# Nanobody variants against a Mycenaceae cupin-2 domain protein

The target was a cupin-2 domain-containing protein from Mycenaceae.

Target sequence: MSASSEHPSAPFGPVRRVVTGHSPTGDAMVLQDSSVAGRYYVPESKSPCYDLHYASTLPASNDAELKDGKWKDEIQDHPEVPPALNASSFRCWDFAPGDVTPAHRTQSLDYGIVMKGSVVLELDNGERTTLNEGDTVVQRGTMHTWRNETSEWCKMYFVMIGANPVEIGDMKLVEEFRAAK

Starting nanobody, numbered sequentially along the chain: QVQLQESGGGLVQAGDSLRLSCAASGRTSSIFAMGWFRQAPGKEREFVAGIILIVGKTHYADFVKGRFTISRDNVKNTVYLQMNSLKPEDTAVYYCAALVYPFSPRYESVYDYWGQGTQVTVSS

A model of the two together, with the target as the first chain:
């Protein structure tokens, strides 16, 4: 049974995550092979996300950073979506049918892939682009809305890389959220 | 749809402590994070502290230097700012704000809901 009636069940289930690394002698090995459950960032959210990875430096470090002999899952410390300036994150989102995000801008370079279903990307100039299964997007710090205008769930994967704010003349385009309407 | 009510401000002497409270009402299930900002006369409003409600992760401005602590009571939909070792430079109107999307709570531009503010005055 799903939790409360405020969280509709996505049909895709948890996301398998395999993390590789090195033994103390330098041999490649699997550090973790697990199922990542969806989480809701607020109680009323209808669209779960799946936390996959966070690299806290750019360039990234692949050095063994173990806690008690186990890989530390750093993304658990970063529940907010945009990564820090010199960091990157990897997440999956399942957008519920009819879900619409607020218009928002992050200080990041984002690579997105539609794995299942369809989503509409709407920019603040009113342009709308429908992305279907297998389509990709490069979000370059633009103000945007994601709209799932279908009756089916949409699954997207995102890699986000912290970025300086875009500068246009004296304006810096910082992180911003705009309420609906 | 979200209303915020600050309380706990007042006049104190340097070195004293104050605890500010911010009670949220209305559509509180939509709140991702809550934060405190302050504005001194003639200055821009600046971030003080923020907390992501579901996990309790906190963020602080550098000038806080361990003097202030933000905490939450999710049952009461209330956040607190415990302010210790107050200085005259802390004199400002303190605003509570709520963030309904999963952004970092340190950015003023991502908050959509604001309280009316509470005055904190620290005399030397």
């Amino acid at each position: 049974m799903s939790a409360s009636s405020e969280h509709p069940s996505a049909p895709f289930g948890p996301v398998r995550r395999v993390v590789t690394g090195h033994s103390p002698t330098g041999d490649a090995m699997v550090l973790q092979d697990s199922s990542v459950a969806g989480r809701y960032y607020v109680p009323e959210s209808k669209s779960p996300c799946y936390d996959l990875h966070y690299a806290s430096t750019l360039p990234a470090s692949n050095d063994a950073e173990l806690k008690d002999g186990k890989w530390k899952d750093e993304i658990q410390d970063h529940p907010e979506v945009p990564p820090a300036l010199n960091a990157s994150s990897f997440r999956c989102w399942d957008f519920a049918p009819g879900d619409v995000t607020p218009a928002h801008r992050t200080q990041s370079l984002d690579y997105g892939i539609v794995m299942k279903g369809s989503v509409v990307l709407e920019l603040d100039n009113g342009e709308r682009t429908t992305l279907n299964e297998g389509d990709t997007v490069v979000q370059r710090g633009t103000m945007h809305t994601w709209r799932n205008e279908t009756s089916e769930w949409c699954k997207m994967y995102f890699v986000m890389i912290g970025a300086n704010p875009v500068e246009i003349g004296d304006m810096k385009l910082v992180e911003e959220f705009r309420a609906a309407k | 749809q979200v209303q915020l009510q600050e309380s706990g401000g007042g006049l104190v002497q340097a070195g004293d402590s104050l605890r500010l409270s911010c009670a949220a009402s209305g559509r509180t299930s939509s709140i991702f994070a809550m934060g405190w900002f302050r504005q001194a006369p003639g200055k821009e409003r600046e971030f003080v502290a923020g907390i992501i409600l579901i996990v309790g992760k906190t963020h602080y401005a550098d000038f806080v230097k361990g003097r202030f602590t933000i905490s939450r009571d999710n049952v009461k939909n209330t956040v607190y700012l415990q302010m210790n070792s107050l200085k005259p430079e802390d004199t400002a109107v303190y605003y509570c704000a709520a963030l309904v999307y999963p952004f970092s709570p340190r950015y003023e531009s991502v908050y959509d809901y604001w309280g009316q503010g509470t005055q904190v005055t620290v005399s030397s």

All structures and outcomes were computed by a predictive model, and none was measured in the laboratory.

## S30E/P102S

The starting design served as the first reference. Its Ser30, in CDR1, lay against target Glu44, while its Pro102, in CDR3, touched target Tyr41 and Val81 and shared a backbone hydrogen bond with the latter. Relative to the reference, S30E/P102S was predicted to disfavor complex formation.

Glu30 shifted to target Pro43. Ser102 added hydrogen bonds to the Tyr41 backbone but stopped packing against Val81, and binder Arg27 and Ser29 lost their polar links to Glu44. Repulsion between the glutamates or loss of proline's rigidity may have been responsible.

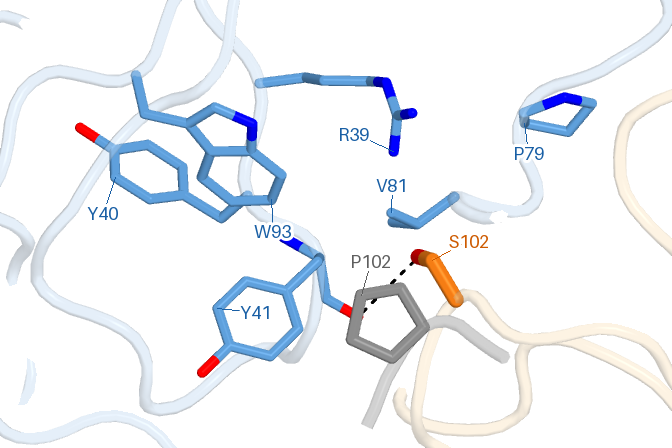
P102S with target Tyr41, Val81 and Trp93, showing the old side chain in gray, the new one in orange and target residues in blue. Dashes in these pictures mark polar contacts in a single prediction; a bond that most other predictions lack is treated as absent in the text.

## F32K/Y101K

Binder Phe32, in CDR1, rested against target Tyr41 and Glu80, and binder Tyr101, in CDR3, met target Thr101, Pro102, His104 and Phe177. As a result of F32K/Y101K, much of the predicted affinity was lost.

The model could not place this variant reliably. Flexible, charged lysines were probably poor substitutes for rings lying on largely nonpolar surfaces, though the two effects could not be separated here.

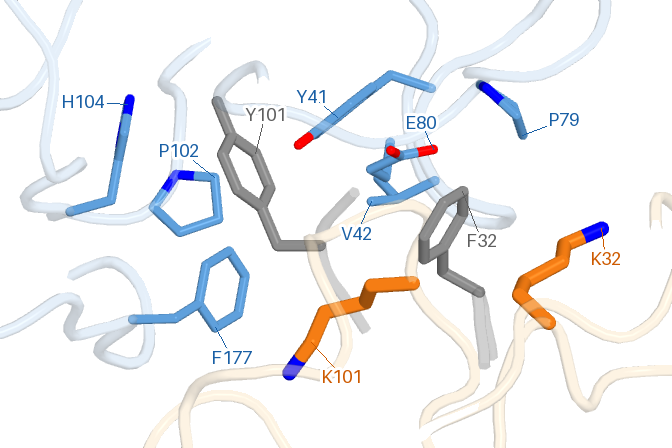
F32K/Y101K with target Tyr41, Glu80, Pro102, His104 and Phe177.

## S109Y

Binder Ser109, in CDR3, hydrogen-bonded to the backbone of target Glu175 and touched Glu176. Consider S109Y, which was predicted to worsen binding greatly.

No dependable complex emerged. A position so close to the target backbone may have had no room for an aromatic ring.

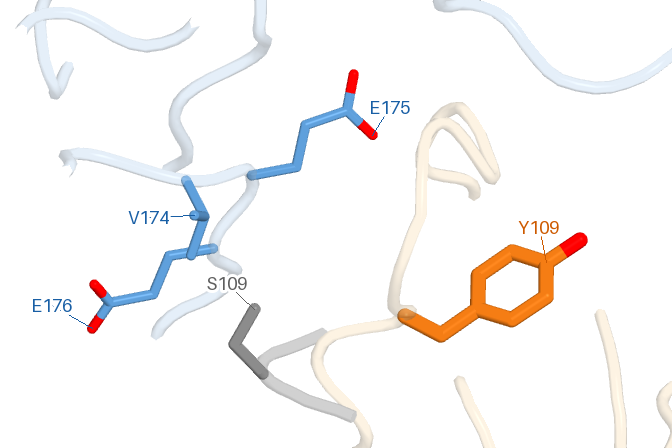
S109Y laid onto the reference pose, with target Val174, Glu175 and Glu176.

## Y101L

The replacement Y101L put an aliphatic side chain where the binder's tyrosine had met target Thr101, Pro102, His104 and Phe177. Modelled binding was on par with that of the reference, which was kept.

Leu101 held these contacts except the one with Thr101, although other CDR3 residues lost some packing along target Glu175 to Phe177. Hydrophobic bulk apparently sufficed here, without a ring or hydroxyl group.

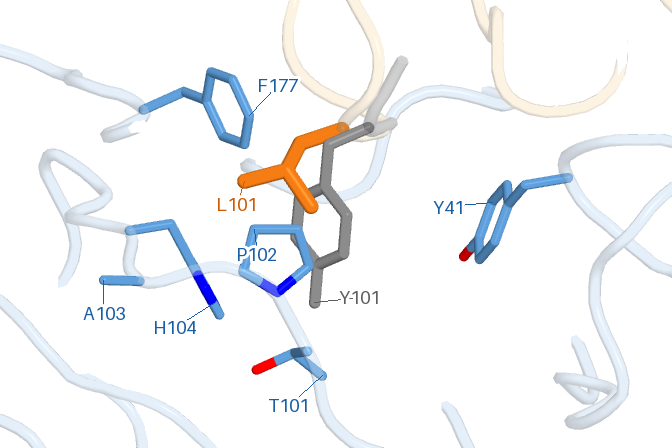
Y101L with target Thr101, Pro102, His104 and Phe177.

## I31F/P102V

Binder Ile31, in CDR1, only grazed target Val42, whereas binder Pro102 sat against target Tyr41 and Val81. When I31F/P102V was put into the binder, predicted affinity fell sharply.

Phe31 found no lasting partner, and Val102 reproduced the proline's contacts. Elsewhere, binder Ser29 lost its hydrogen bond to target Glu44, and binder Lys57 released target Asp77. Either replacement could have disturbed the loops, but the contacts did not explain so large a decline.

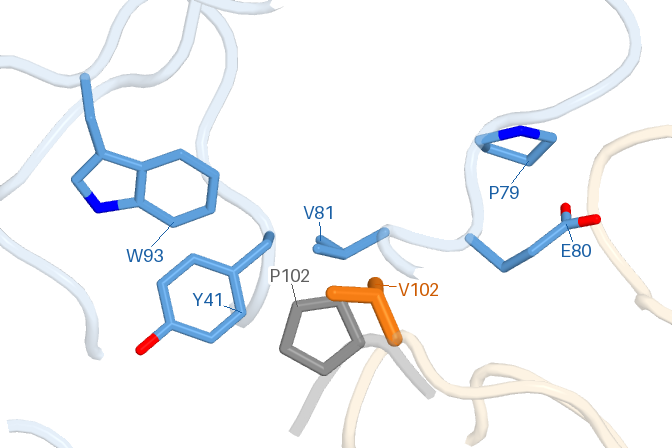
P102V with target Tyr41, Val81 and Trp93.

## S109P

The replacement S109P removed the binder serine that bonded to the backbone of target Glu175 and lay beside Glu176. Relative to the reference, it seemed in the model to strongly disfavor complex formation.

The binder's placement became uncertain. Proline has neither a hydroxyl nor a backbone amide hydrogen, and its ring may have forced an unsuitable bend on CDR3.

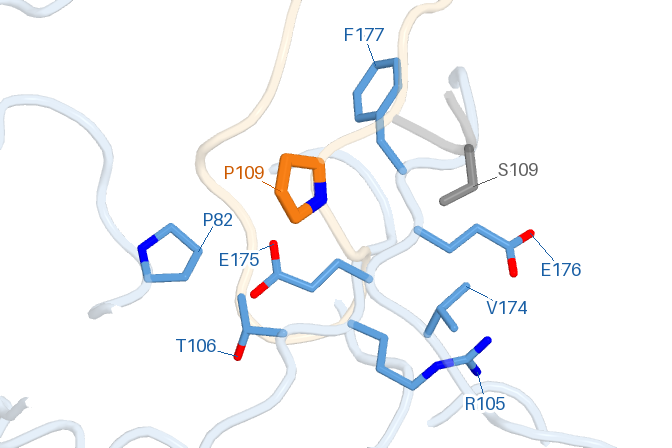
S109P laid onto the reference pose, with target Glu175, Glu176 and Phe177.

## V55T

Binder Val55, in CDR2, leaned on target Pro79. As a result of V55T, predicted affinity was neither gained nor lost, and the reference stood.

Thr55 made the same contact. Threonine is nearly the same shape as valine, which probably mattered more here than its polarity.

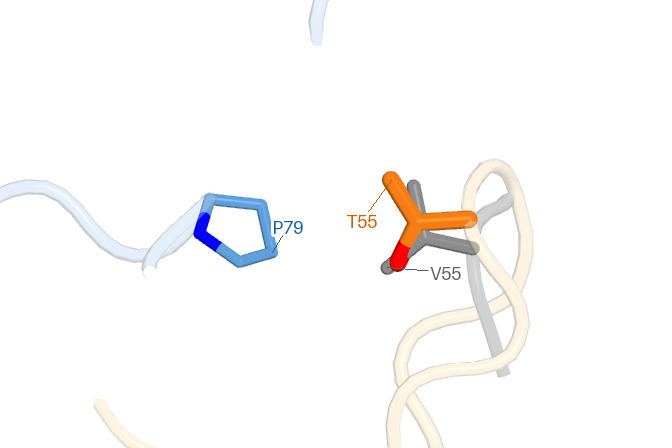
V55T with target Pro79.

## Y101W/V110Y

Within CDR3, Tyr101 covered target Thr101, Pro102, His104 and Phe177, and Val110 lay along target Glu175 and Glu176. Consider Y101W/V110Y, which was predicted to improve binding. This variant became the reference.

Trp101 packed against target Pro102 and Phe177. Tyr110 retained the valine's partners, reached Phe177, and hydrogen-bonded to Glu175 and the backbone of target Arg105. Tyrosine plausibly suited this spot by combining a broad surface with a polar tip, but neither replacement was tested alone.

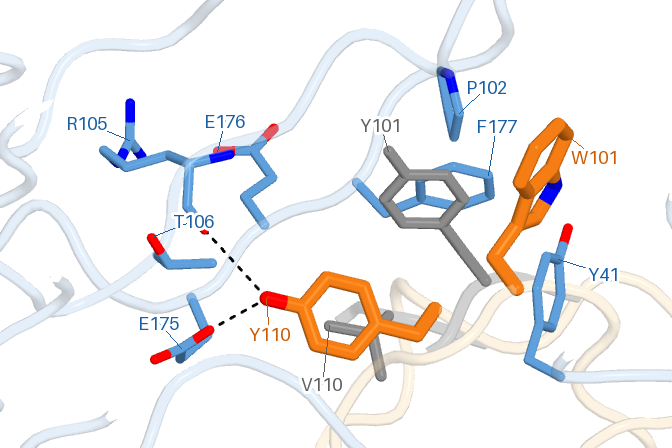
Y101W/V110Y with target Pro102, Arg105, Glu175, Glu176 and Phe177.

## D112L

In the new reference, Asp112 of CDR3 made only glancing contact with target Phe177. Predicted binding after D112L was better than that of the reference, so the replacement was carried forward alongside Y101W/V110Y.

Leu112 packed against target Lys181, whose long side chain offers a nonpolar surface. Removing a negative charge near the acidic Glu175 and Glu176 of the target may also have helped.

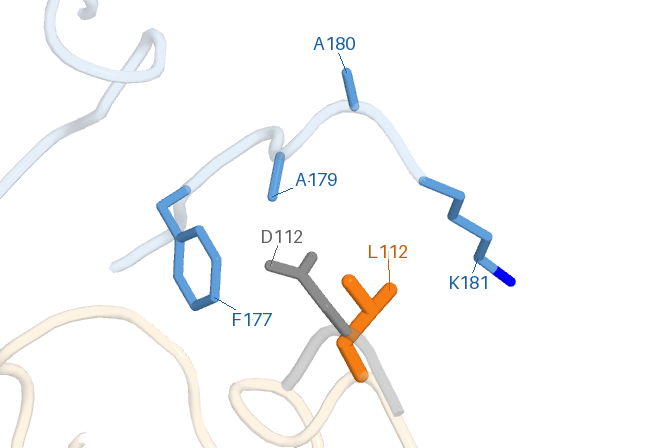
D112L with target Phe177, Ala179 and Lys181.

## S109T

Binder Ser109 had no persistent target contact in the updated reference. When S109T was introduced, predicted affinity fell.

Thr109 hydrogen-bonded to the backbone of target Glu175 and touched Glu176, but binder Leu99 lost contact with target Phe177. The added methyl group may have displaced the loop. Together with the tyrosine and proline results, this suggested that the position preferred a small, unbranched residue.

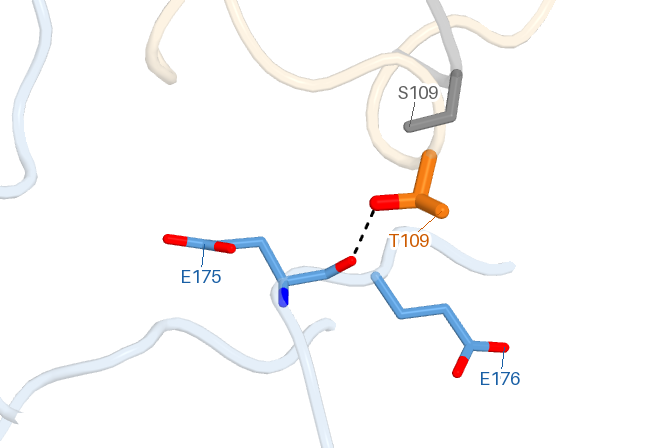
S109T with target Glu175 and Glu176.

## S29L/S109T

Binder Ser29, in CDR1, held target Glu44 through packing and through backbone and side-chain hydrogen bonds, while Ser109 had no steady partner. Relative to the reference, S29L/S109T was computed to disfavor complex formation.

Leu29 kept the backbone bond and reached target Pro43, but gave up the side-chain bond. Thr109 again engaged target Glu175 and Glu176, and binder Leu99 again left Phe177. Since S109T was unfavorable alone, the leucine's share remained unclear.

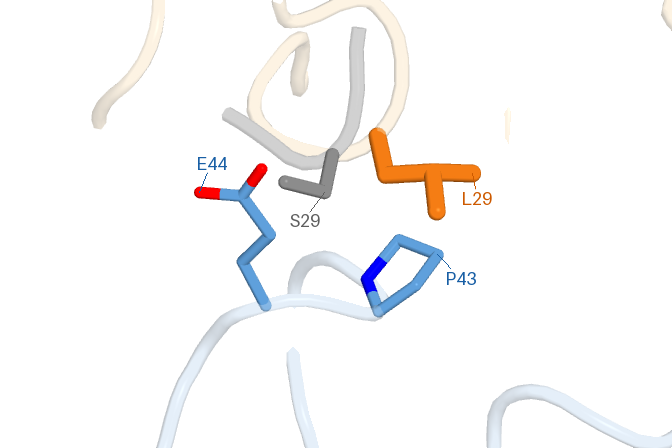
S29L with target Pro43 and Glu44.

## S29L/P105S

This variant replaced binder Ser29, the hydrogen-bonding partner of target Glu44, and binder Pro105, a CDR3 residue with no regular target contact. As a result of S29L/P105S, predicted affinity was lost.

Leu29 touched target Pro43 and Glu44 but, lacking a hydroxyl, bonded only through its backbone. Ser105 stayed clear of the target. The missing hydrogen bond would fit both Leu29 variants, although a more flexible CDR3 could also explain this one.

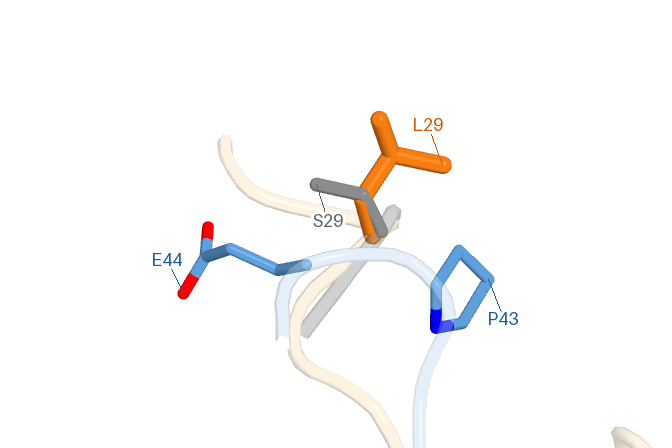
S29L in the S29L/P105S variant, with target Pro43 and Glu44.

## I31L

Binder Ile31 sat at the edge of the interface, just brushing target Val42. Consider I31L, which was predicted to leave binding about where it was. It was not retained.

Leu31 skimmed Val42 and Pro43, and binder Ile54 gained contact with both. Exchanging similar side chains at so marginal a position probably changed little.

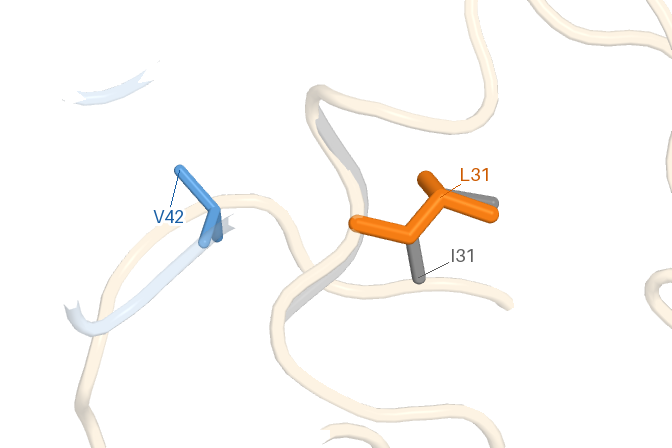
I31L with target Val42.

## K57N

Binder Lys57, in CDR2, formed a salt bridge with target Glu80, hydrogen-bonded to the backbone of Asp77, and lay against Asp77 and Pro79. Modelled binding after K57N was worse than that of the reference.

Asn57 preserved the hydrogen bond and the Pro79 contact but lost the salt bridge and the packing against Asp77. This acidic patch evidently favored a long, positively charged side chain.

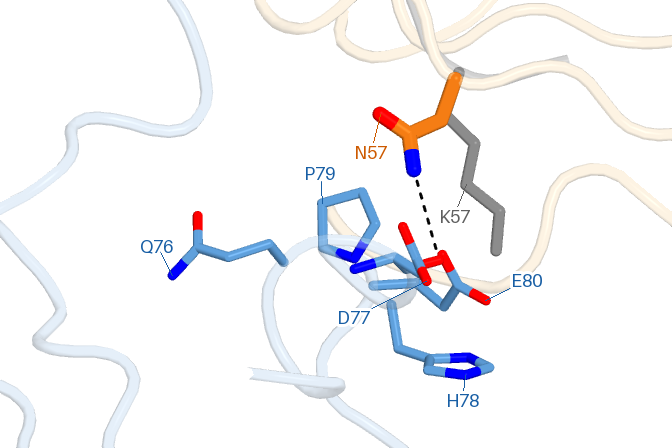
K57N with target Asp77, Pro79 and Glu80.

## S30T/S104K

Both binder serines were peripheral: Ser30 lightly touched target Val42 and Glu44, and Ser104, in CDR3, brushed target Glu80. When S30T/S104K was put into the binder, predicted affinity dropped steeply.

Yet Thr30 packed against Glu44, and Lys104 formed a salt bridge with target Glu175, touched Pro82 and hydrogen-bonded to the Pro83 backbone. These contacts did not account for the result, and neither replacement could be singled out.

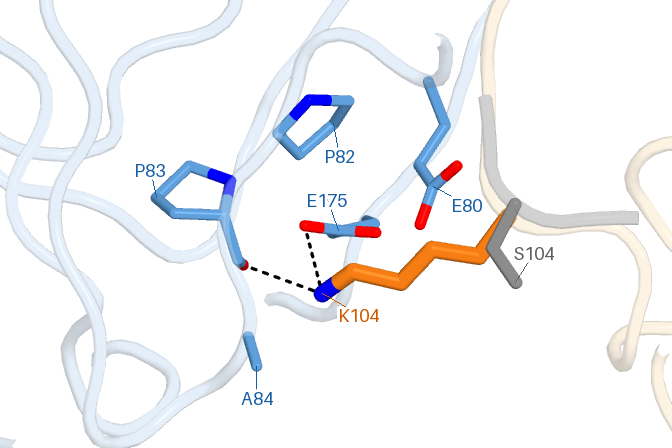
S104K with target Glu80, Pro82, Pro83 and Glu175.

## F103M

Binder Phe103, in CDR3, nestled among target Pro82, Thr106, Glu176 and Phe177. Relative to the reference, F103M appeared in the model to disfavor complex formation.

Met103 reached only Pro82 and Thr106, and binder Leu99 and Trp101 lost contact with target Phe177 and Tyr41, respectively. Although hydrophobic, methionine probably could not span the site as the broad, rigid ring had.

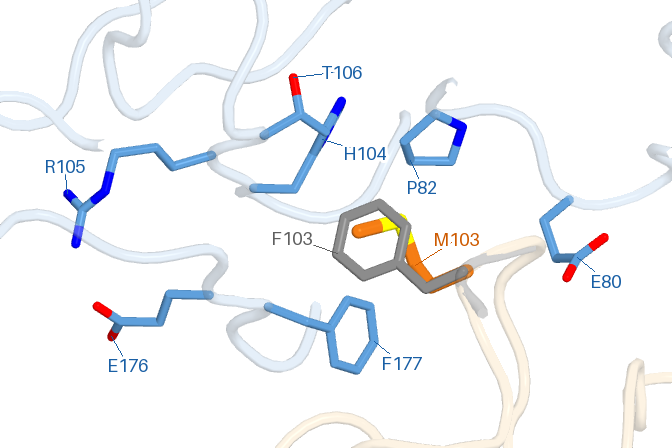
F103M with target Pro82, Thr106, Glu176 and Phe177.

## F32R

The ring of binder Phe32 lay against target Tyr41 and Glu80. As a result of F32R, a large part of the predicted affinity was lost.

The model found no trustworthy arrangement of the complex. Although arginine can pair with glutamate, this position seemed to need nonpolar packing more than an opposite charge.

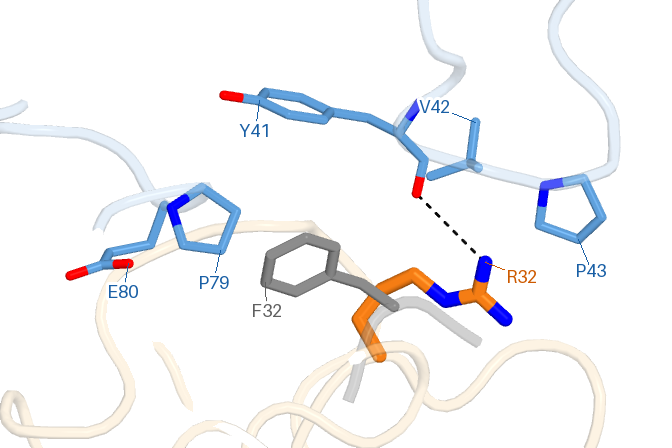
F32R with target Tyr41, Pro79 and Glu80.

## F32K

Here lysine alone replaced binder Phe32, the neighbor of target Tyr41 and Glu80. Consider F32K, which was predicted to worsen binding severely.

Again the binder could not be positioned with confidence. The result suggested that F32K could by itself explain the earlier F32K/Y101K outcome, and that a charged group was hard to accommodate in place of the ring.

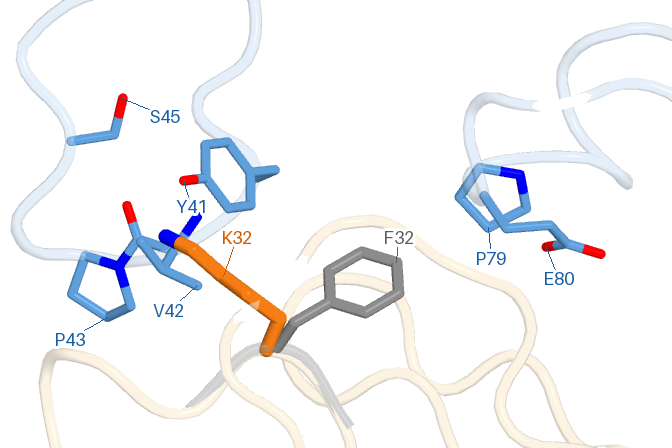
F32K laid onto the reference pose, with target Tyr41, Pro79 and Glu80.

## Y101W/V110Y/D112L

The best design overall carried Y101W/V110Y/D112L, all in CDR3. Its interface was modelled with confidence, and its predicted binding was far better than that of the starting nanobody.

Final sequence: QVQLQESGGGLVQAGDSLRLSCAASGRTSSIFAMGWFRQAPGKEREFVAGIILIVGKTHYADFVKGRFTISRDNVKNTVYLQMNSLKPEDTAVYYCAALVWPFSPRYESYYLYWGQGTQVTVSS

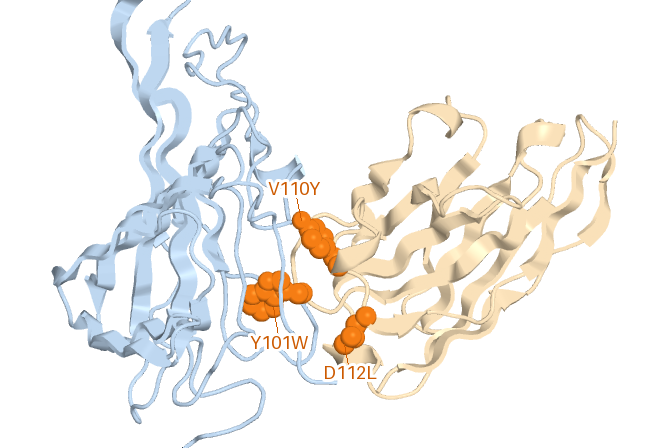
The whole final complex, with the target in pale blue, the binder in pale orange and the side chains that differ from the start as orange spheres.

## What the predictions favored

The site consisted mostly of target loops, and the predictions favored large nonpolar side chains at its center. Binder Phe32 against target Tyr41 and Glu80, and binder Phe103 against target Pro82, Thr106, Glu176 and Phe177, were best left aromatic. Binder position 101 accepted tyrosine, leucine or tryptophan over target Pro102 and Phe177. The neighboring binder Pro102 supplied packing and a backbone hydrogen bond to target Val81. Near the target's C-terminus, the preferred binder residues were Leu112 against Lys181 and, in combination with Trp101, Tyr110 bonded to Glu175.

Around this center, the favored designs met the target's acidic residues with positive or hydrogen-bonding side chains: binder Lys57 at Asp77 and Glu80, and binder Arg27 and Ser29 at Glu44. Binder positions 31 and 55 tolerated conservative exchanges.

The predictions argued against a positive charge at binder position 32, against asparagine at 57 or methionine at 103, and against bulk, branching or proline at 109. Replacements at binder positions 29, 30, 102, 104 and 105 appeared only in unfavorable pairs, so the case for preserving each was less certain. Added hydrogen bonds and salt bridges did not by themselves ensure better predicted binding.